Q: The target is a fibronectin type III domain-containing protein from Riemerella, possibly just one domain of it.

Target sequence: DCTLPTLLMAKNAGRGRVELSWNLSGKPSGLYQVQYRRRGSNTQWQTVQSYQPRYIITGLEDQTEYEYRVGNACGQLATAGNNDNPITDSHSAGNAYAYSGIQYFTTDSKDK

Starting nanobody binder, numbered sequentially: QVKLQQSGGGLVQPGGSLRLSCAASESVSRVLFMGWYRQAPGNQRELVATISSDGRILYADSVKGRFTISRDNAKNTVYLQMNNLEPGDTAVYYCNLQSLDSSDDQLNYWGQGTQVTVSS

Predicted starting complex, target first:
């Protein structure tokens, strides 16, 4: 039932930034988790959320290889919110995420 | 304070068309994405379509070929043209605008929601 993200792409956006995008497949929830860390570090994942099939990671070190994956939220993950913030339930509702396989990118030099 | 104002929507018969609009109340700097979401009662929220600041467009499979997202570059306005509507398209539609603030933190703005009902 729960479709994992596919066709993950990473594009350098300069100044320690990488734009991630992935494909919409099946019936996406509109809620995703992006997890990333330095390749080979085996440290705890840095985890961020996105409401679109894209995310810009900032604050990255230059000329550094990272690994990442993207999770699509599964099950009942969000309820209709008020006009100002219709999604309020990413961390407490027993959400499960269907994660992609691990992918890699390397940041560019800021000066090229 | 930036607000997203939605318009359009309403009741339409199957096979009909509607056009949704969503306009920011003022210019928003460093816009990354604008998009449309929908949610029917008792269902999980579904991403419908997105358009990035550089014009890249993605659609959910359920609406591909029937819906068209567009934006007016001179206005901070995004549109959703919905053709050949089906009862399954009945939902509240929300627009979203995502940007970066001066500290590179992501900001999200949401519209108030617009009801679309497809029924004979």

A: All structures and outcomes here are computed rather than measured, with each effect drawn from comparing predicted interfaces.

Q: Is the variant with Q to V at position 106, in the binder's CDR3, predicted to bind more tightly or more loosely than the start?

A: More loosely. Neither design settles into a reliable pose, so contacts cannot explain the difference. The starting sequence remains the baseline.

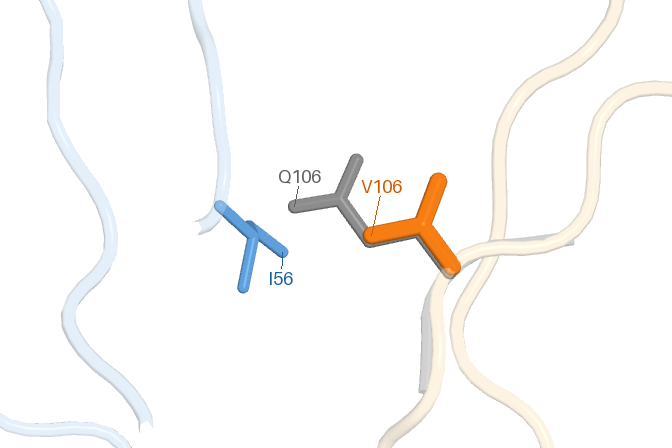
Q to V at position 106 near target I56, with the old binder overlaid on the new pose, the old side chain gray, the new one orange and target residues blue. The close-ups each come from a single predicted structure, whose polar contacts are dashed; the text goes by what most predictions agree on, which may be fewer bonds.

Q: Does L to A at position 97, in CDR3, weaken or strengthen the predicted association?

A: It strengthens it greatly and becomes the baseline. The binder now adopts a defined pose, although A97 makes no consistent contact with the target. The benefit is probably indirect: removing leucine's bulk may let the loop take a suitable shape.

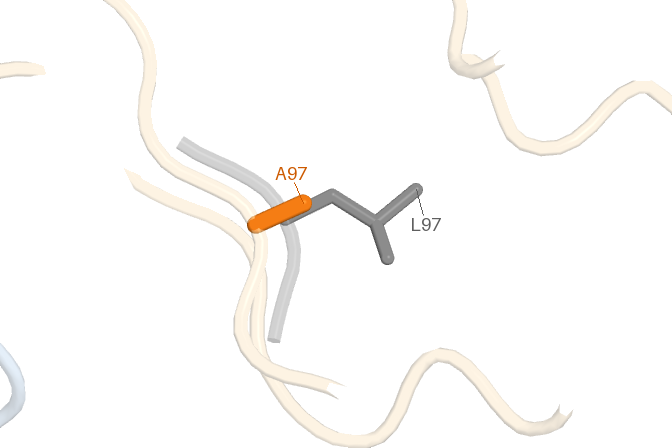
L to A at position 97, with no target residue near enough to draw.

Q: Do L to T at position 32 and Q to E at position 106 leave predicted binding intact?

A: No, they impair it severely, and both are dropped. In the baseline, CDR1's L32 rests against target I56, while binder Q106 lies against target Y55 and hydrogen bonds to the I56 backbone. The variant has no dependable pose. Added polarity and charge may suit this hydrophobic patch poorly, but either substitution could be responsible.

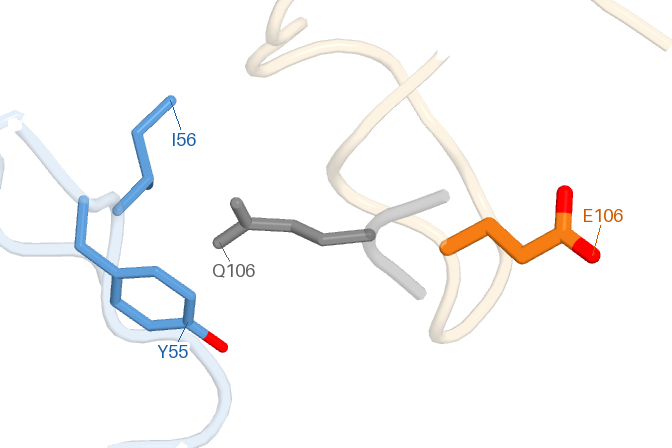
Q to E at position 106, with target Y55 and I56.

Q: If the binder carried Y to D at position 59 and Q to V at position 106, would predicted binding get stronger?

A: Yes, and the pair enters the baseline. Position 59, in CDR2, only grazes target L24 before and after. Binder V106 gives up glutamine's hydrogen bond but packs against both target Y55 and I56. Binder F33 and Q98 also gain contact with Y55, and F33 forms a backbone hydrogen bond with target Q52. Valine's earlier loss came without a settled pose, so context may matter, though credit here cannot be divided.

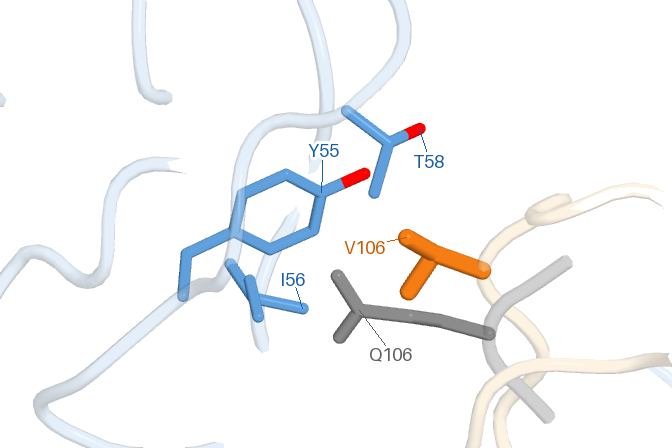
Q to V at position 106, with target Y55, I56 and T58.

Q: With L to V at position 32 and S to D at position 52, is modelled binding tighter or looser than the baseline's?

A: Neither; it is about the same, so the baseline stays. Binder V32 keeps leucine's contact with target I56. In CDR2, D52 packs against target R54, which serine only brushed, but sits near the like charge of target E19. Binder F33 gains contact with I56, while binder R56 loses its salt bridge to E19, and binder L58 and D104 lose some packing. Gains and losses may cancel.

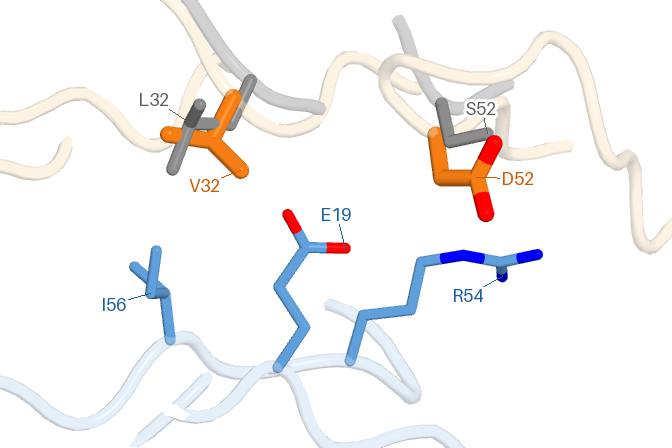
S to D at position 52 and L to V at position 32, with target E19, R54 and I56.

Q: What about M to H at position 34 with R to D at position 56: a tighter or looser predicted binder?

A: Much looser, and neither is kept. Position 34, in CDR1, skims target Q52 either way. CDR2's R56 has a salt bridge with target E19 and a backbone hydrogen bond to target R54, despite the positive K11 and R54 nearby. Aspartate loses both bonds and scarcely reaches R54. Binder F33 also loses its hold on target E19 and Y55. Arginine's reach and charge may matter, but histidine's share is unknown.

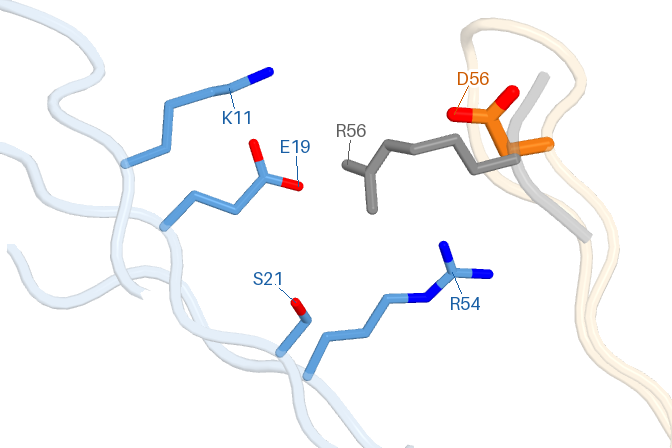
R to D at position 56, with target K11, E19, S21 and R54.

Q: Do G to F at position 35 and L to M at position 58 weaken or strengthen the modelled association?

A: They weaken it, so the baseline holds. Binder F35 presses against target Q52 and R54, where glycine hardly met Q52. CDR2's M58 keeps target P53 but trades L24 for N23. The pose shifts, and despite new hydrogen bonds elsewhere, binder Y37 loses its grip on target Y51 and binder F33 its backbone bond to Q52. The added ring may push the binder out of register.

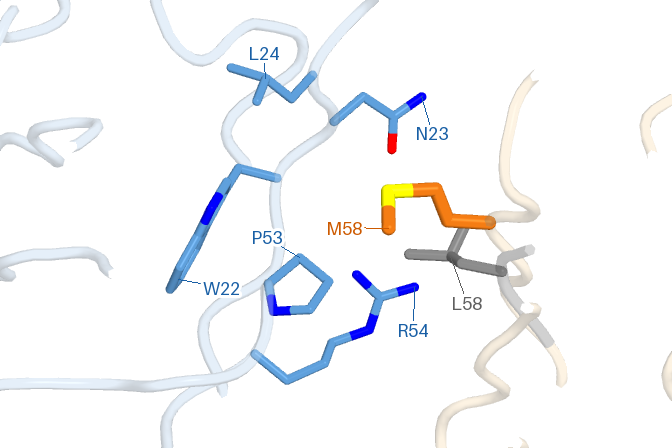
L to M at position 58, with target W22, N23, L24, P53 and R54.

Q: Does predicted binding survive S to T at position 99 and N to D at position 108, both in CDR3?

A: Yes, it improves, and both join the baseline. Position 99 has no lasting target contact either way, and binder D108 lies against target Y51 as asparagine did. The gains appear elsewhere: binder R45 forms a salt bridge with target D89, binder L47 meets target G30, and binder Q98 hydrogen bonds to target S50. The pair may subtly reseat the binder.

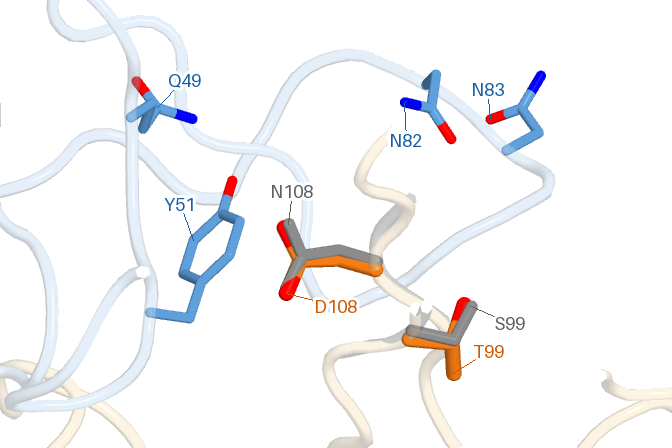
N to D at position 108 and S to T at position 99, with target Q49, Y51, N82 and N83.

Q: Would S to E at position 52 be expected to make binding stronger?

A: No, it would weaken sharply, and serine stays. Binder S52 lightly touches target R54; with glutamate, no reliable pose emerges. Aspartate was tolerated here alongside another substitution, so charge alone seems an incomplete explanation. The longer side chain may crowd the site or bring its charge closer to target E19.

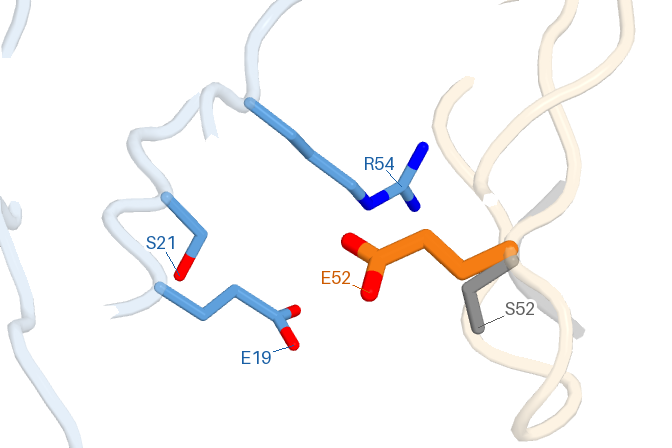
S to E at position 52, overlaid on the baseline pose, with target E19, S21 and R54.

Q: Does the variant with M to K at position 34 and A to L at position 97 bind more tightly or more loosely in the prediction?

A: Far more loosely, and it is set aside. Binder M34 and A97 each only graze target Q52, yet the pose becomes uncertain. Restoring leucine undoes the earlier helpful substitution, which fits a need for a small residue at 97, though lysine may also disturb the fold.

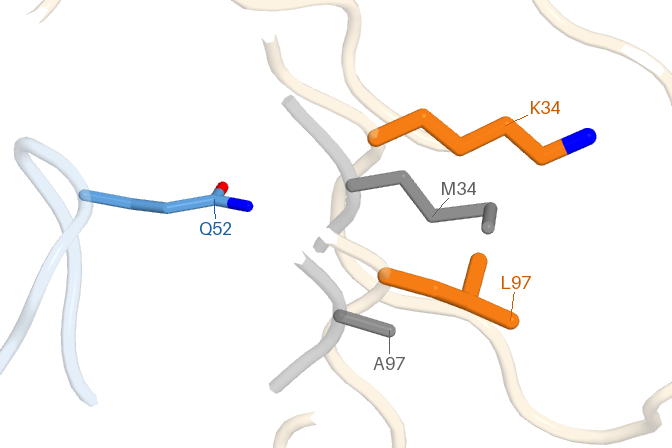
M to K at position 34 and A to L at position 97, with target Q52.

Q: Is predicted binding tighter or looser with F to S at position 33 and V to A at position 106?

A: Much looser, so neither carries forward. CDR1's F33 spans target E19, Q52, R54 and Y55. Serine hydrogen bonds to Q52 and R54 but leaves E19 and Y55. Binder A106 just brushes Y55, where valine covered both Y55 and I56. Binder L32 also loses target I56, and binder R56 its salt bridge. The new polar bonds apparently cannot replace so much packing.

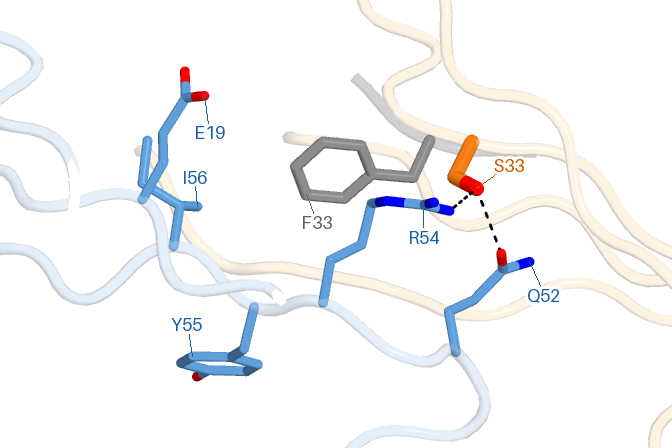
F to S at position 33, with target E19, Q52, R54, Y55 and I56.

Q: Does D to V at position 108 weaken or strengthen the computed association?

A: It weakens it greatly and is discarded. Binder D108 rests on target Y51, whereas the valine variant finds no convincing pose. Asparagine and aspartate both fit here, suggesting that this site prefers a polar side chain to a branched hydrophobic one.

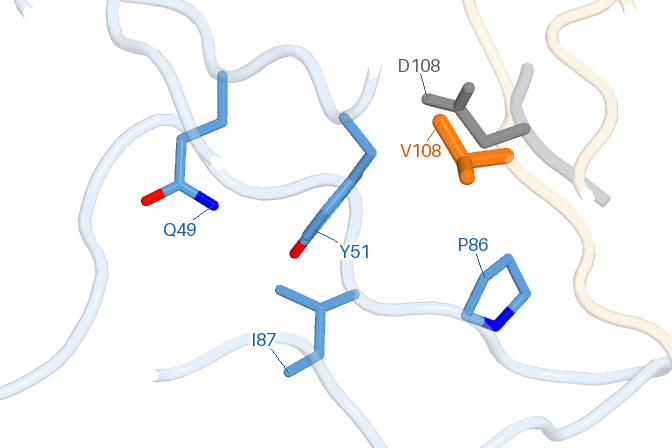
D to V at position 108, with target Q49, Y51, P86 and I87.

Q: Does D to Q at position 108 leave predicted binding intact?

A: Yes, and it improves it, giving a new baseline. Where aspartate simply lay against target Y51, glutamine hydrogen bonds to the backbone of target Q49 and Y51. Its amide can donate hydrogen bonds, unlike a carboxylate, and reaches farther than asparagine's, which plausibly explains the gain. Binder Q44 also meets target S29, and binder N96 gains a backbone hydrogen bond with target Q52.

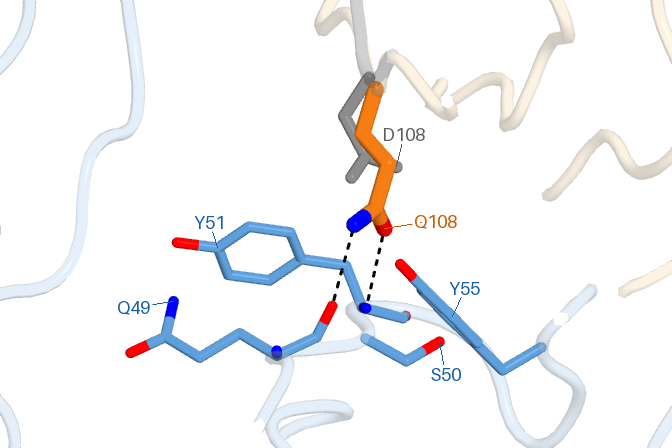
D to Q at position 108, with target Q49, S50, Y51 and Y55.

Q: If the binder carried V to A at position 106 alone, would modelled binding get stronger?

A: No, it would fall steeply, so valine stays. Alanine makes only glancing contact with target Y55 and I56, which valine packs against. Distant contacts go too: binder Q44, L47 and W110 lose target S29, G30 and P86, respectively. Filling this patch seems to steady the wider interface.

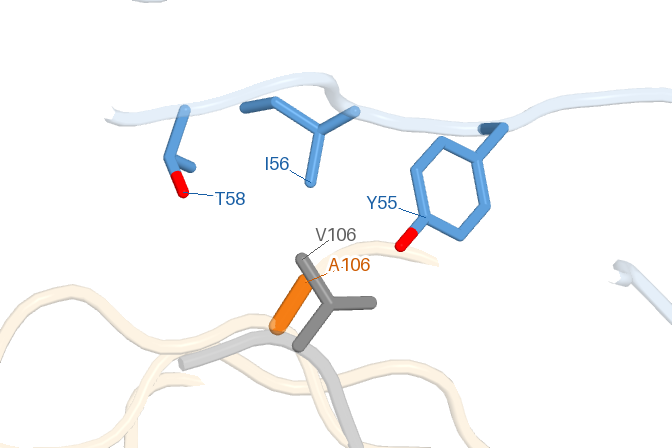
V to A at position 106, with target Y55, I56 and T58.

Q: With Q to D at position 98 and V to A at position 106, is binding predicted to be tighter or looser than the baseline's?

A: Far looser, and the pair is rejected. CDR3's Q98 hydrogen bonds to target S50 and the backbone of R54 and I56, and packs against Y55 as binder V106 does. The variant has no settled pose. Shorter, charged aspartate probably cannot sustain that network, but alanine is already damaging alone, so aspartate's part is unclear.

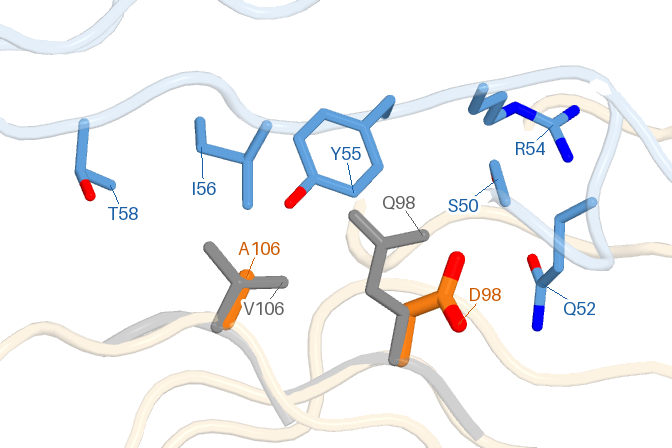
Q to D at position 98 and V to A at position 106, overlaid on the baseline pose, with target S50, Q52, R54, Y55, I56 and T58.

Q: Do M to R at position 34 and Q to D at position 98 give a tighter or looser predicted binder?

A: A much looser one, leaving the baseline unchanged. No trustworthy pose remains, even with binder V106 present. Losing the hydrogen bonds of binder Q98 is a plausible cause. However, although binder M34 hardly contacts target Q52, every variant replacing it has fared badly, always with a second substitution, so blame stays unresolved.

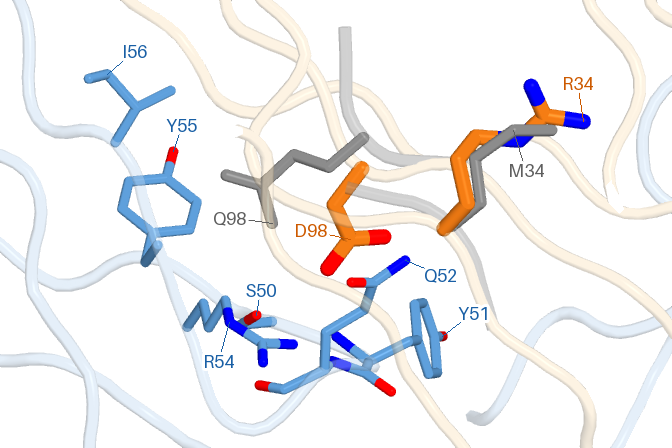
Q to D at position 98 and M to R at position 34, overlaid on the baseline pose, with target S50, Y51, Q52, R54, Y55 and I56.

Q: Do D to W at position 59 and D to L at position 104 weaken or strengthen the predicted association?

A: They weaken it greatly, and both aspartates stay. Binder D59 only skims target L24, but CDR3's D104 forms a salt bridge with target R17 and a backbone hydrogen bond with target T58, packing against both. The variant lacks a dependable pose. Leucine cannot pair with arginine's charge, a likely cost, though bulky tryptophan may contribute.

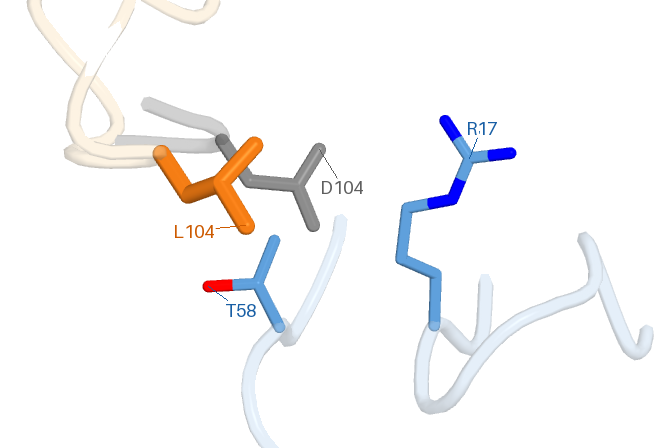
D to L at position 104, with target R17 and T58.

Q: Does L to D at position 100, in CDR3, leave computed binding intact?

A: No, it impairs it severely, and leucine stays. Binder L100 sits against target I56, and with aspartate the pose becomes unreliable. Placing a charge against that hydrophobic side chain is probably costly.

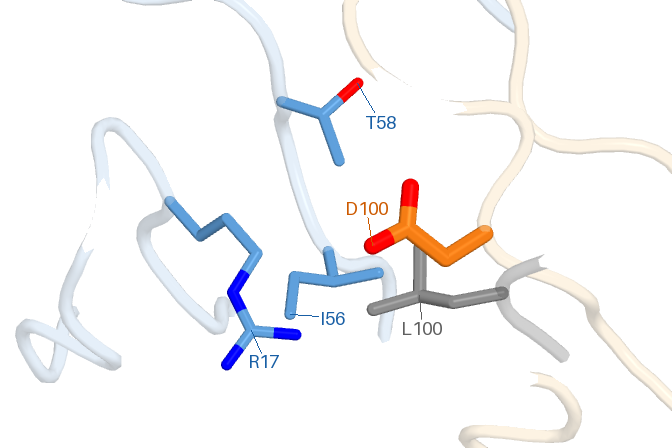
L to D at position 100, with target R17, I56 and T58.

Q: Which design is best overall?

A: The baseline carrying Y to D at position 59, L to A at 97, S to T at 99, Q to V at 106 and N to Q at 108. It has a confidently modelled interface and is predicted to bind far better than the start.

Final sequence: QVKLQQSGGGLVQPGGSLRLSCAASESVSRVLFMGWYRQAPGNQRELVATISSDGRILDADSVKGRFTISRDNAKNTVYLQMNNLEPGDTAVYYCNAQTLDSSDDVLQYWGQGTQVTVSS

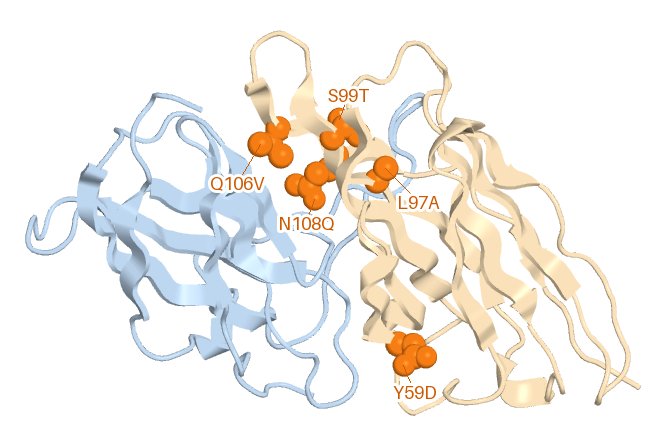
The whole final complex, with the target pale blue, the binder pale orange and side chains that differ from the start as orange spheres.

Q: What does this target want from a binder?

A: The predictions favor hydrophobic cover for target Y55 and I56, supplied by binder L32, F33, L100 and V106. They favor neutral amides that reach the target backbone between Q49 and I56, as binder Q98 and Q108 do, and a small residue at binder position 97. In the model, binder R56 pairs with target E19, D104 with target R17, and R45 with target D89. Framework residues Y37, Q44, L47 and W110 extend the interface, though none is varied here.

Single substitutions argue against alanine at binder position 106, valine at 108, aspartate at 100 and glutamate at 52. Paired ones suggest, less firmly, avoiding added bulk at 35, replacements for M34, and the loss of F33, R56, Q98 or D104.